# A helical minibinder for a Capnocytophaga DUF4325 protein

The target was a DUF4325 domain-containing protein from Capnocytophaga, or possibly one domain of it.

Target sequence: METLGTPIRKREVYDYMSETTNEIHLLLKDILQHDKAITYEDGEKVYVLISQALTKEKKVILDFQGITIVIPAFLHASVGELYKDFDGDFLNNHLILKNIEGTNKVLLDMVIKYTKQYIADPEAFERAIKSTF

Its binding site was largely helical and rich in aromatic and aliphatic side chains, with some loop residues contributing. The binder had 71 residues.

Starting design: MTKEEFIRIVVKILKRSDMSKEEKRVILYFFALNYNKKVGELIDRLMSGDKPLTPERIEEIVDEVIKALDQ

In silico complex, binder last:
Amino acid sequence: METLGTPIRKREVYDYMSETTNEIHLLLKDILQHDKAITYEDGEKVYVLISQALTKEKKVILDFQGITIVIPAFLHASVGELYKDFDGDFLNNHLILKNIEGTNKVLLDMVIKYTKQYIADPEAFERAIKSTF
Amino acid sequence: MTKEEFIRIVVKILKRSDMSKEEKRVILYFFALNYNKKVGELIDRLMSGDKPLTPERIEEIVDEVIKALDQ
Repeated sequence: METLGTPIRKREVYDYMSETTNEIHLLLKDILQHDKAITYEDGEKVYVLISQALTKEKKVILDFQGITIVIPAFLHASVGELYKDFDGDFLNNHLILKNIEGTNKVLLDMVIKYTKQYIADPEAFERAIKSTF
Repeated sequence: MTKEEFIRIVVKILKRSDMSKEEKRVILYFFALNYNKKVGELIDRLMSGDKPLTPERIEEIVDEVIKALDQ
């Protein structure tokens, strides 16, 4: 019961061999056409590009090269919101953040942490803040 | 949550000595999402520069928040 059809010919070989070429490199400066990662709205545009590639199971490199300002609203919309639609383990393996360091990396890590908490229960998040402060 | 309670908690977070500026920025952004998303974005933008969070700077930020909430 062998399948000698078209799937085992070129396309099957390409699929088997294409794992390392299944990456997309998103340079933020080129996507934004400027060097400031500020607005939620710009974050949404970036989110769409990332999520489209991730849905095709590609690895995504999101590259901050040349970005001079990074705002939590942008990070929330572009990266944080992915946790609504994709599993965290999947994101850890398929989304690579490049050229984000220092203060901006600290902001990103905290945005991811609080986005997950906020997604799980926004009212509990609010209560926790109110009880702590 | 009332406006007065929101402002009180914002002031308390801004004045914390045991939190980094970065943590204050992110916590305030998310805290404000349920109350007034645009005010949360305003607070974060005001904090995004190199200015330290001196008592004078905190007063400026709070004044801007009050102004934005009164619109």

The binder's second helix lay across the target's His76, Leu107, Met110, Tyr114 and Tyr118. Its first helix met the target's Lys130 and Phe133, and its third reached Tyr40 and Pro72. All structures and outcomes here were computed, so experiments might tell a different story.

Each step mutated the parent sequence, meaning the best design up to that point, and was compared with it. Mutations always refer to the binder.

## The second helix and its neighbors

We began with p.Arg8Tyr, p.Glu23Leu and p.Val26Trp, and the modelled interface deteriorated sharply. Binder Val26 had nestled against the target's Met110, Val111 and Tyr114, Glu23 had hydrogen-bonded to that tyrosine, and Arg8 had made no lasting contact. The mutant could not be placed reliably. Tryptophan may have been too bulky, and leucine could not supply the hydrogen bond.

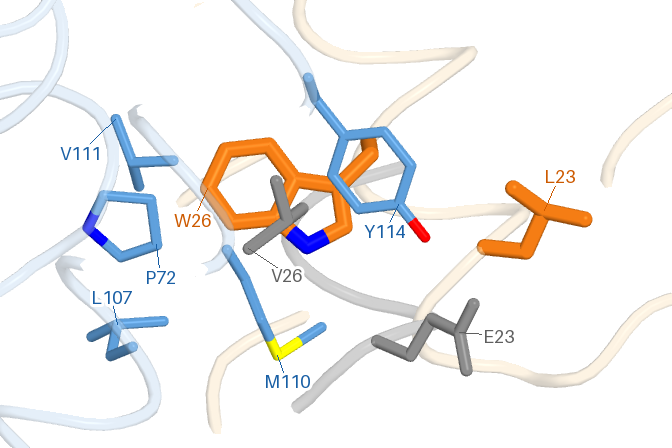
The p.Val26Trp and p.Glu23Leu sites, with old side chains in gray, new ones in orange, and target residues including Met110, Val111 and Tyr114 in blue. Throughout, dashed lines are the polar contacts of just the one model drawn; the text goes by what most predictions agree on, which may be fewer bonds.

With p.Ile13Val and p.Tyr29Phe, the design was predicted to bind far worse. Binder Val13 still touched the target's Phe133, and Phe29 still lay against its Ala73 and His76. Without a hydroxyl, however, position 29 lost its hydrogen bond to His76, a plausible cost, and several contacts elsewhere slipped.

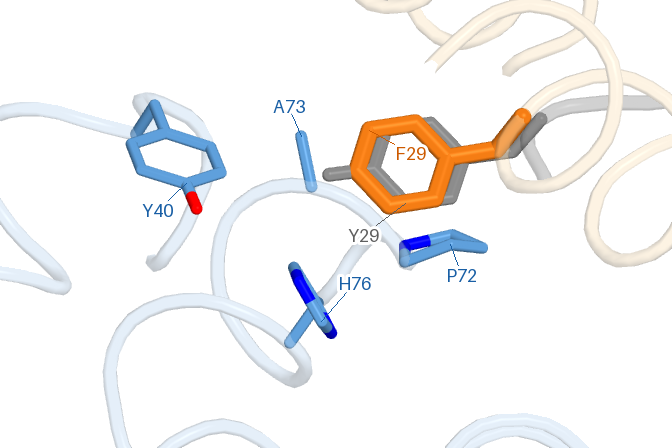
The p.Tyr29Phe site beside target Ala73 and His76.

The next pair, p.Glu5Asp and p.Leu33His, was expected to hurt badly. The binder's shorter Asp5 no longer formed a salt bridge with target Lys130. Its His33 touched target Tyr40 where leucine had touched Tyr118, and binder Phe30 lost Tyr118 as well.

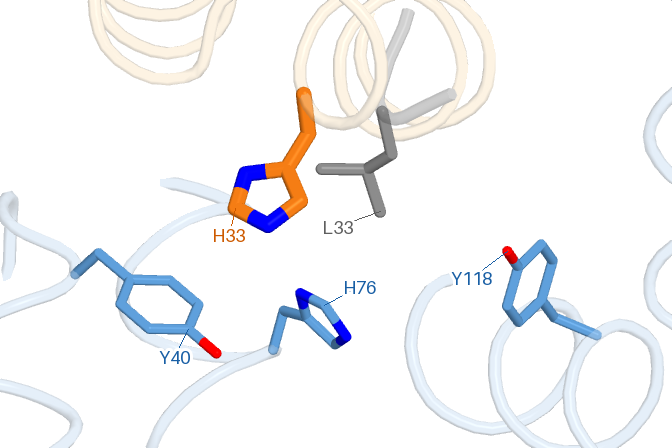
The p.Leu33His site among target Tyr40, His76 and Tyr118.

Combining p.Glu5Asp with p.Phe30Met was predicted to diminish binding greatly. Binder Phe30 had filled a pocket formed by the target's His76, Val111, Tyr114, Thr115, Tyr118 and Phe125. No dependable binding arrangement emerged for the mutant. Flexible methionine may have been a poor substitute for a flat ring, although the salt-bridging glutamate had changed too.

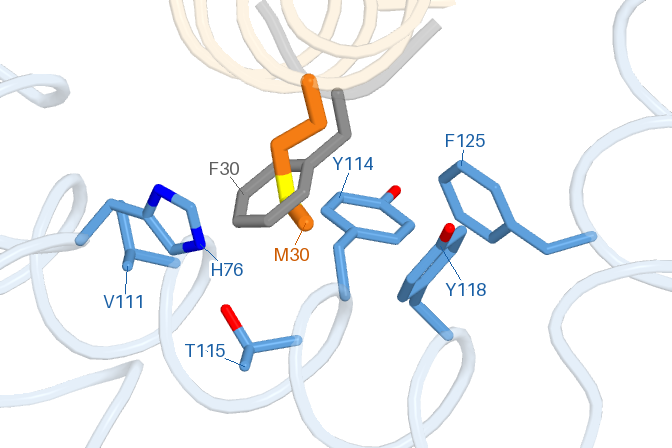
The p.Phe30Met site among target His76, Tyr114, Tyr118 and Phe125.

In the loop before the second helix, p.Arg16Leu and p.Met19Val made the design inferior by the score. Both original residues had touched target Phe133. Binder Leu16 kept that contact, but Val19 lost it, probably for lack of reach.

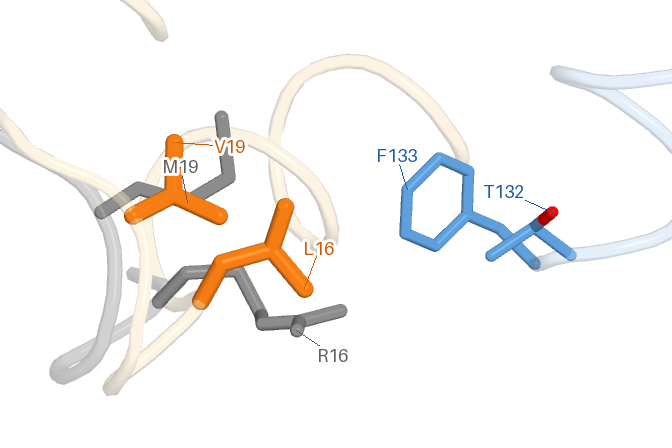
The p.Arg16Leu and p.Met19Val sites near target Thr132 and Phe133.

After p.Phe30Pro, p.Leu33Phe and p.Asp44Tyr, the modelled interface deteriorated severely. The original residues had met the target's aromatic pocket, Tyr118 and Pro72, respectively, but the mutant's position was too uncertain to assign contacts. Proline was a natural suspect, since it both removed the aromatic ring and tends to break helices.

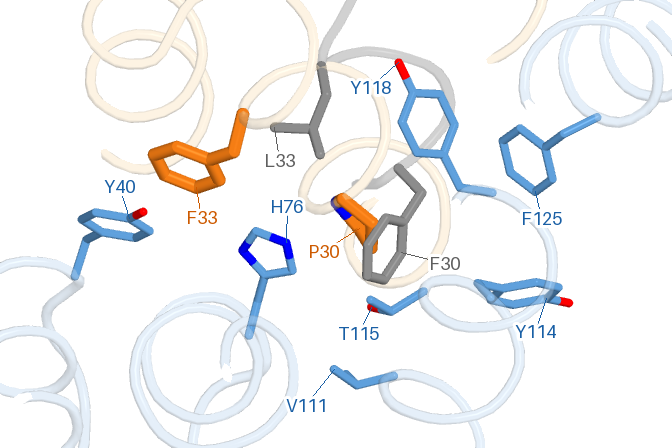
The p.Phe30Pro and p.Leu33Phe sites with target Tyr40, His76, Tyr114 and Tyr118.

Pairing p.Leu33His with p.Lys38Glu again gave a design predicted to bind much worse. Binder position 38 made no persistent contact with either charge. As before, His33 turned to target Tyr40, and both it and binder Phe30 lost target Tyr118. The repetition suggested that histidine here unsettled the packing around that tyrosine.

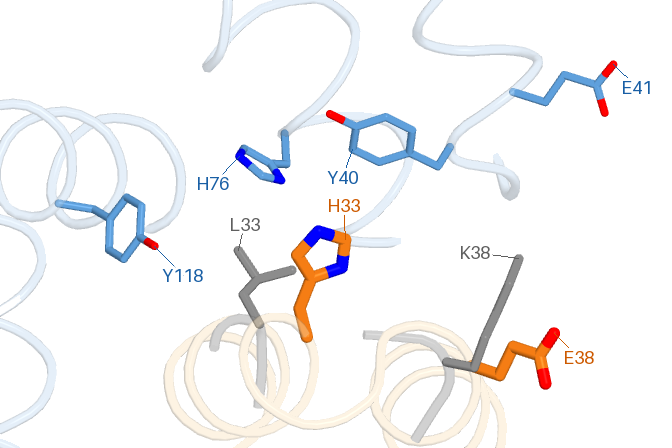
The p.Leu33His and p.Lys38Glu sites near target Tyr40, Glu41 and Tyr118.

Together, p.Glu22Val, p.Ile27Met and p.Tyr29His were predicted to boost binding. Binder Val22 exchanged the target's Thr103 for Met110 while keeping Val106 and Leu107, putting a nonpolar side chain on a nonpolar patch. Met27 reached beyond target Tyr114 to Ile129 and Phe133. His29 preserved the hydrogen bond to target His76 and added packing against Tyr40 and Pro72. Any of these could have contributed, and the gain came despite losing the salt bridge to target Lys130. This design became the parent sequence.

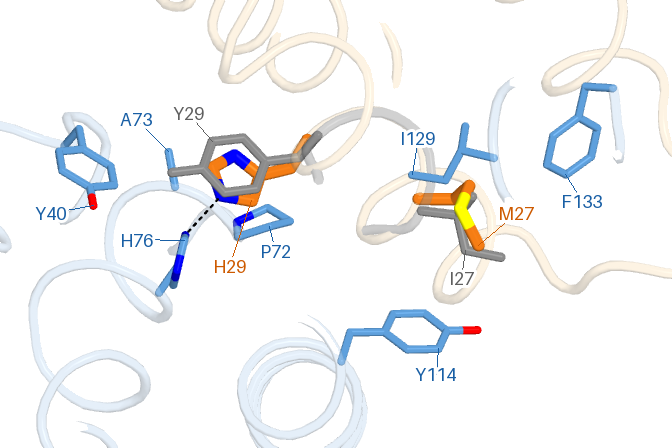
The p.Tyr29His and p.Ile27Met sites with target Tyr40, His76, Ile129 and Phe133.

On that background, p.Lys12Met and p.Phe30Leu were expected to hurt considerably, and the complex could not be modelled with confidence. Binder Lys12 had hydrogen-bonded to the backbone of target Phe133, which methionine's side chain could not do. Leucine also offered less surface to the target's aromatic pocket.

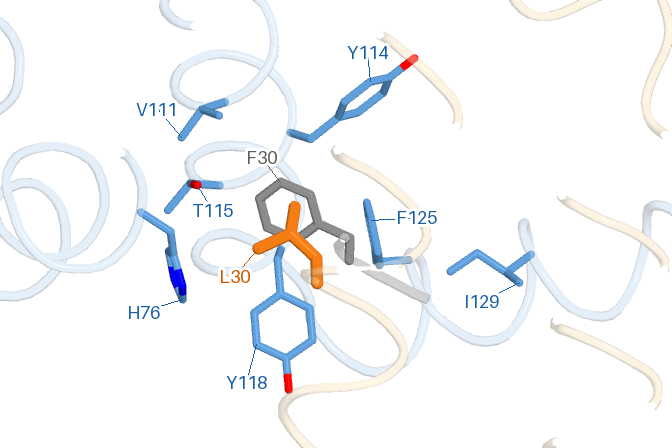
The p.Phe30Leu site among target His76, Tyr114, Tyr118 and Phe125.

## The flanks, from Ile38 to Phe133 of the target

The modelled interface improved with p.Arg16Ser and p.Arg45Ile. Binder Ser16 only grazed target Phe133, where arginine had rested against it. Ile45, however, found target Ile38, whereas Arg45 had lacked a stable partner, so a new hydrophobic contact was a plausible source of the gain. Nearby, the target's Glu41 formed a salt bridge with binder Lys38, though it also came close to the like charge of binder Glu41. Both mutations were carried forward.

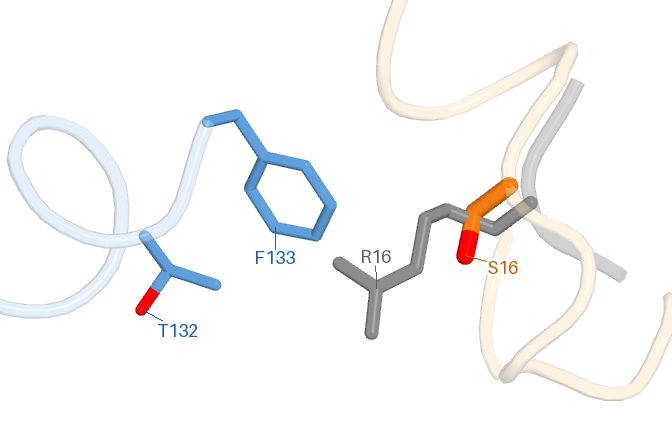
The p.Arg16Ser site near target Thr132 and Phe133.

Next came p.Leu33Tyr and p.Asn34Gly, which were expected to help. Binder Leu33 had by now been touching only target Tyr40, while Tyr33 spanned Tyr40, His76 and Tyr118. Gly34 gave up asparagine's hydrogen bonds to target Tyr118 and Glu126, so the broader aromatic packing may have outweighed them, or glycine may have made room for it. The salt bridge from binder Glu5 to target Lys130 also returned, while both charge pairings with target Glu41 disappeared. This became the new parent sequence.

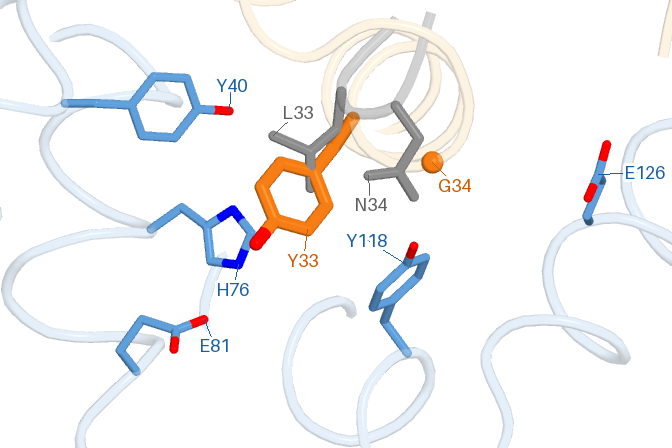
The p.Leu33Tyr and p.Asn34Gly sites with target Tyr40, His76, Tyr118 and Glu126.

In the first helix, p.Lys12Tyr and p.Ile13Leu were predicted to diminish binding steeply. Binder Tyr12 still touched target Phe133 but lost the hydrogen bond to its backbone. Leu13 lost contact with that residue, as did binder Met19 and Met27. Although binder Ile9 gained it, the cluster around the target's terminal phenylalanine seemed to have loosened.

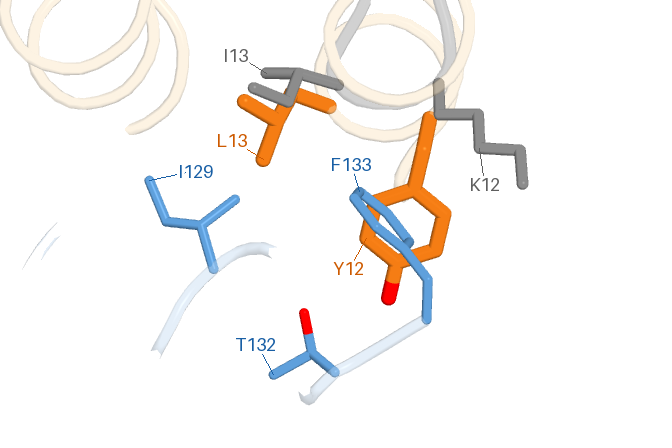
The p.Lys12Tyr and p.Ile13Leu sites near target Ile129, Thr132 and Phe133.

## Around the target's His76 and Leu107

A step combining p.Val22Glu, p.His29Tyr and p.Gly34Pro was far inferior by the score. Binder Glu22 traded target Met110 for Thr103, and Tyr29 kept the hydrogen bond to target His76 but lost Tyr40. Pro34 touched target Tyr118, while binder Phe30 and Tyr33 both lost it, perhaps because proline distorted the helix.

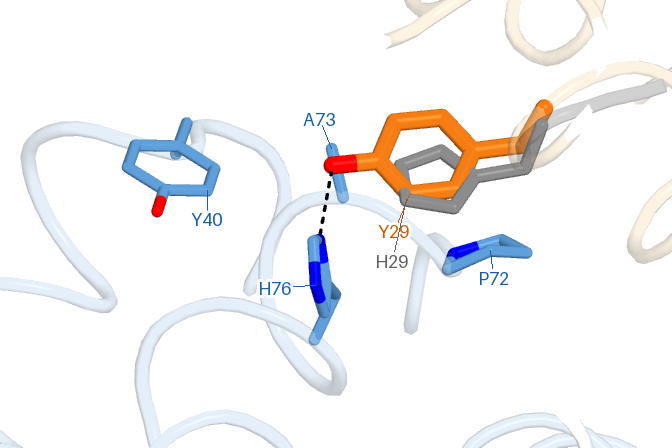
The p.His29Tyr site among target Tyr40, Pro72, Ala73 and His76.

With p.Phe30Leu and p.Asp44Glu, the modelled interface deteriorated markedly. Binder Glu44 preserved aspartate's contacts with target Ile71 and Pro72 and its hydrogen bond to the Ala73 backbone. Leu30 kept the target's Tyr114, Tyr118 and Phe125 but lost His76, Val111 and Thr115. An underfilled pocket seemed the likelier cause, though two salt bridges elsewhere also broke.

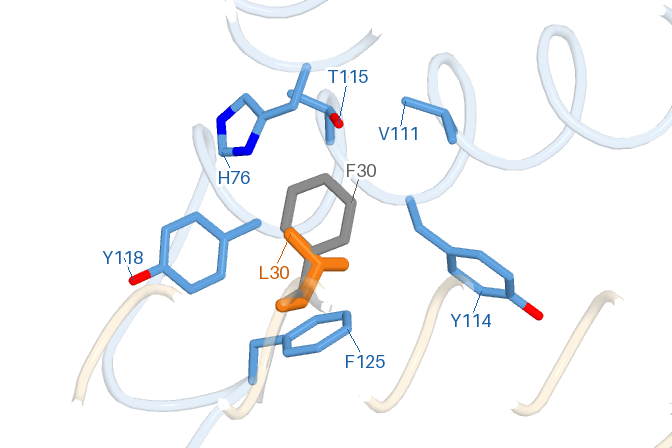
The p.Phe30Leu site with target His76, Val111, Thr115 and Phe125.

The two reversions p.Val22Glu and p.His29Tyr, now without the proline, were still predicted to bind far worse. Binder Glu22 lost target Val106 and Met110, Tyr29 again lost target Tyr40, and binder Phe30 lost target Tyr118. Proline had therefore not been needed for the earlier drop. Valine and histidine mattered as a pair, though their separate shares remained unknown.

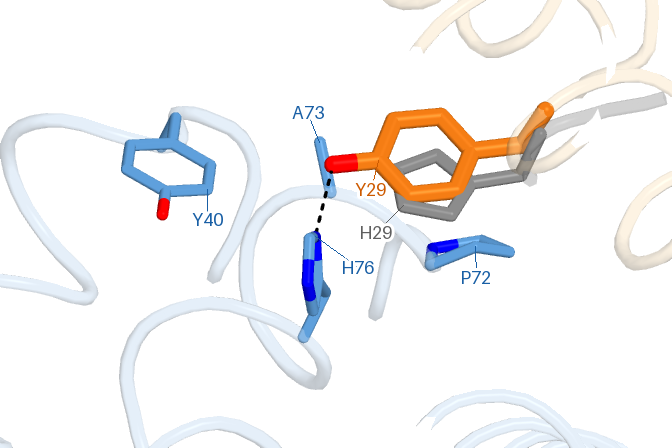
The p.His29Tyr site beside target Tyr40 and His76.

Introducing p.Phe30Val and p.Lys37Gln was expected to hurt severely, and no credible placement was found. Binder Lys37 had lain against target Tyr40 and formed a salt bridge with target Glu44, which neutral glutamine could not reproduce. Valine was probably also too small for the pocket Phe30 had filled.

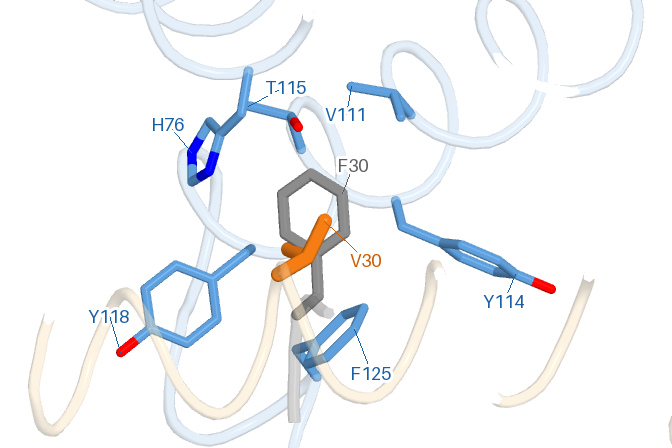
The p.Phe30Val site among target His76, Tyr114, Tyr118 and Phe125.

With p.Ser16Tyr, p.Met19Phe and p.Val22Met, predicted binding was essentially unchanged. Binder Tyr16 found no lasting partner, and Phe19 took over methionine's contact with target Phe133. Met22 kept the target's Leu107 and Met110 while exchanging Val106 for Thr103. These positions seemed to tolerate larger hydrophobic side chains, and the parent sequence was retained.

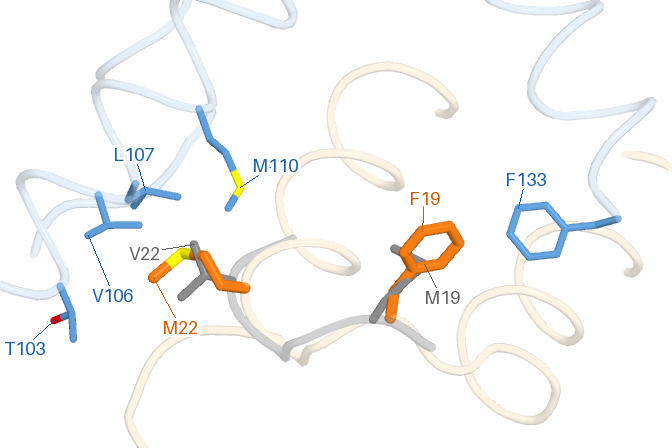
The p.Val22Met and p.Met19Phe sites with target Leu107, Met110 and Phe133.

## The whole interface

The best design overall carried p.Arg16Ser, p.Glu22Val, p.Ile27Met, p.Tyr29His, p.Leu33Tyr, p.Asn34Gly and p.Arg45Ile. It was predicted to bind far better than the starting design, and its interface was modelled with confidence.

Final design: MTKEEFIRIVVKILKSSDMSKVEKRVMLHFFAYGYNKKVGELIDILMSGDKPLTPERIEEIVDEVIKALDQ

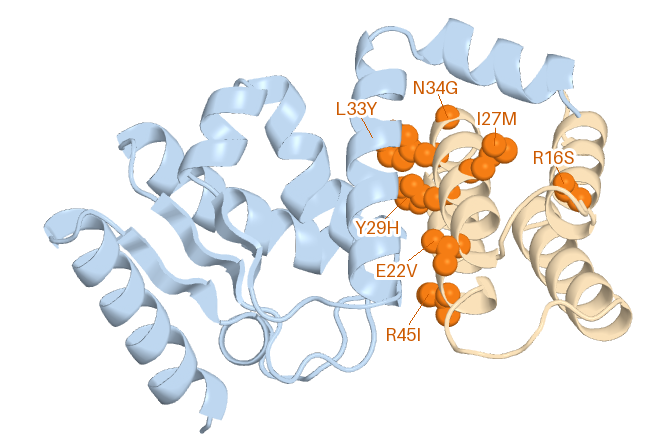
The final complex, with the target in pale blue, the binder in pale orange, and side chains that differ from the start as orange spheres.

Because mutations always came in groups, the lessons for single positions were inferences. Above all, the predictions favored phenylalanine at binder position 30, in the target's aromatic pocket, since every design that replaced it fared far worse. Beside it they favored histidine at 29, hydrogen-bonding to target His76 and reaching Tyr40, and tyrosine at 33, together with glycine at 34, linking target Tyr40 to Tyr118.

They also favored nonpolar side chains along the rest of the binder's face: valine or methionine at 22 against target Leu107 and Met110, a compact valine at 26, methionine at 27 toward target Ile129 and Phe133, and isoleucine at 45 against target Ile38. At the edges, they favored keeping binder Lys12, Ile13 and a large hydrophobic residue at 19 around target Phe133, and Lys37 opposite target Glu44.

The changes the predictions argued against were a nonaromatic residue at 30, histidine at 33, glutamate at 22 combined with tyrosine at 29, and, less certainly, tryptophan at 26, proline in the second helix, or the loss of the hydrogen bonds from positions 12 and 29.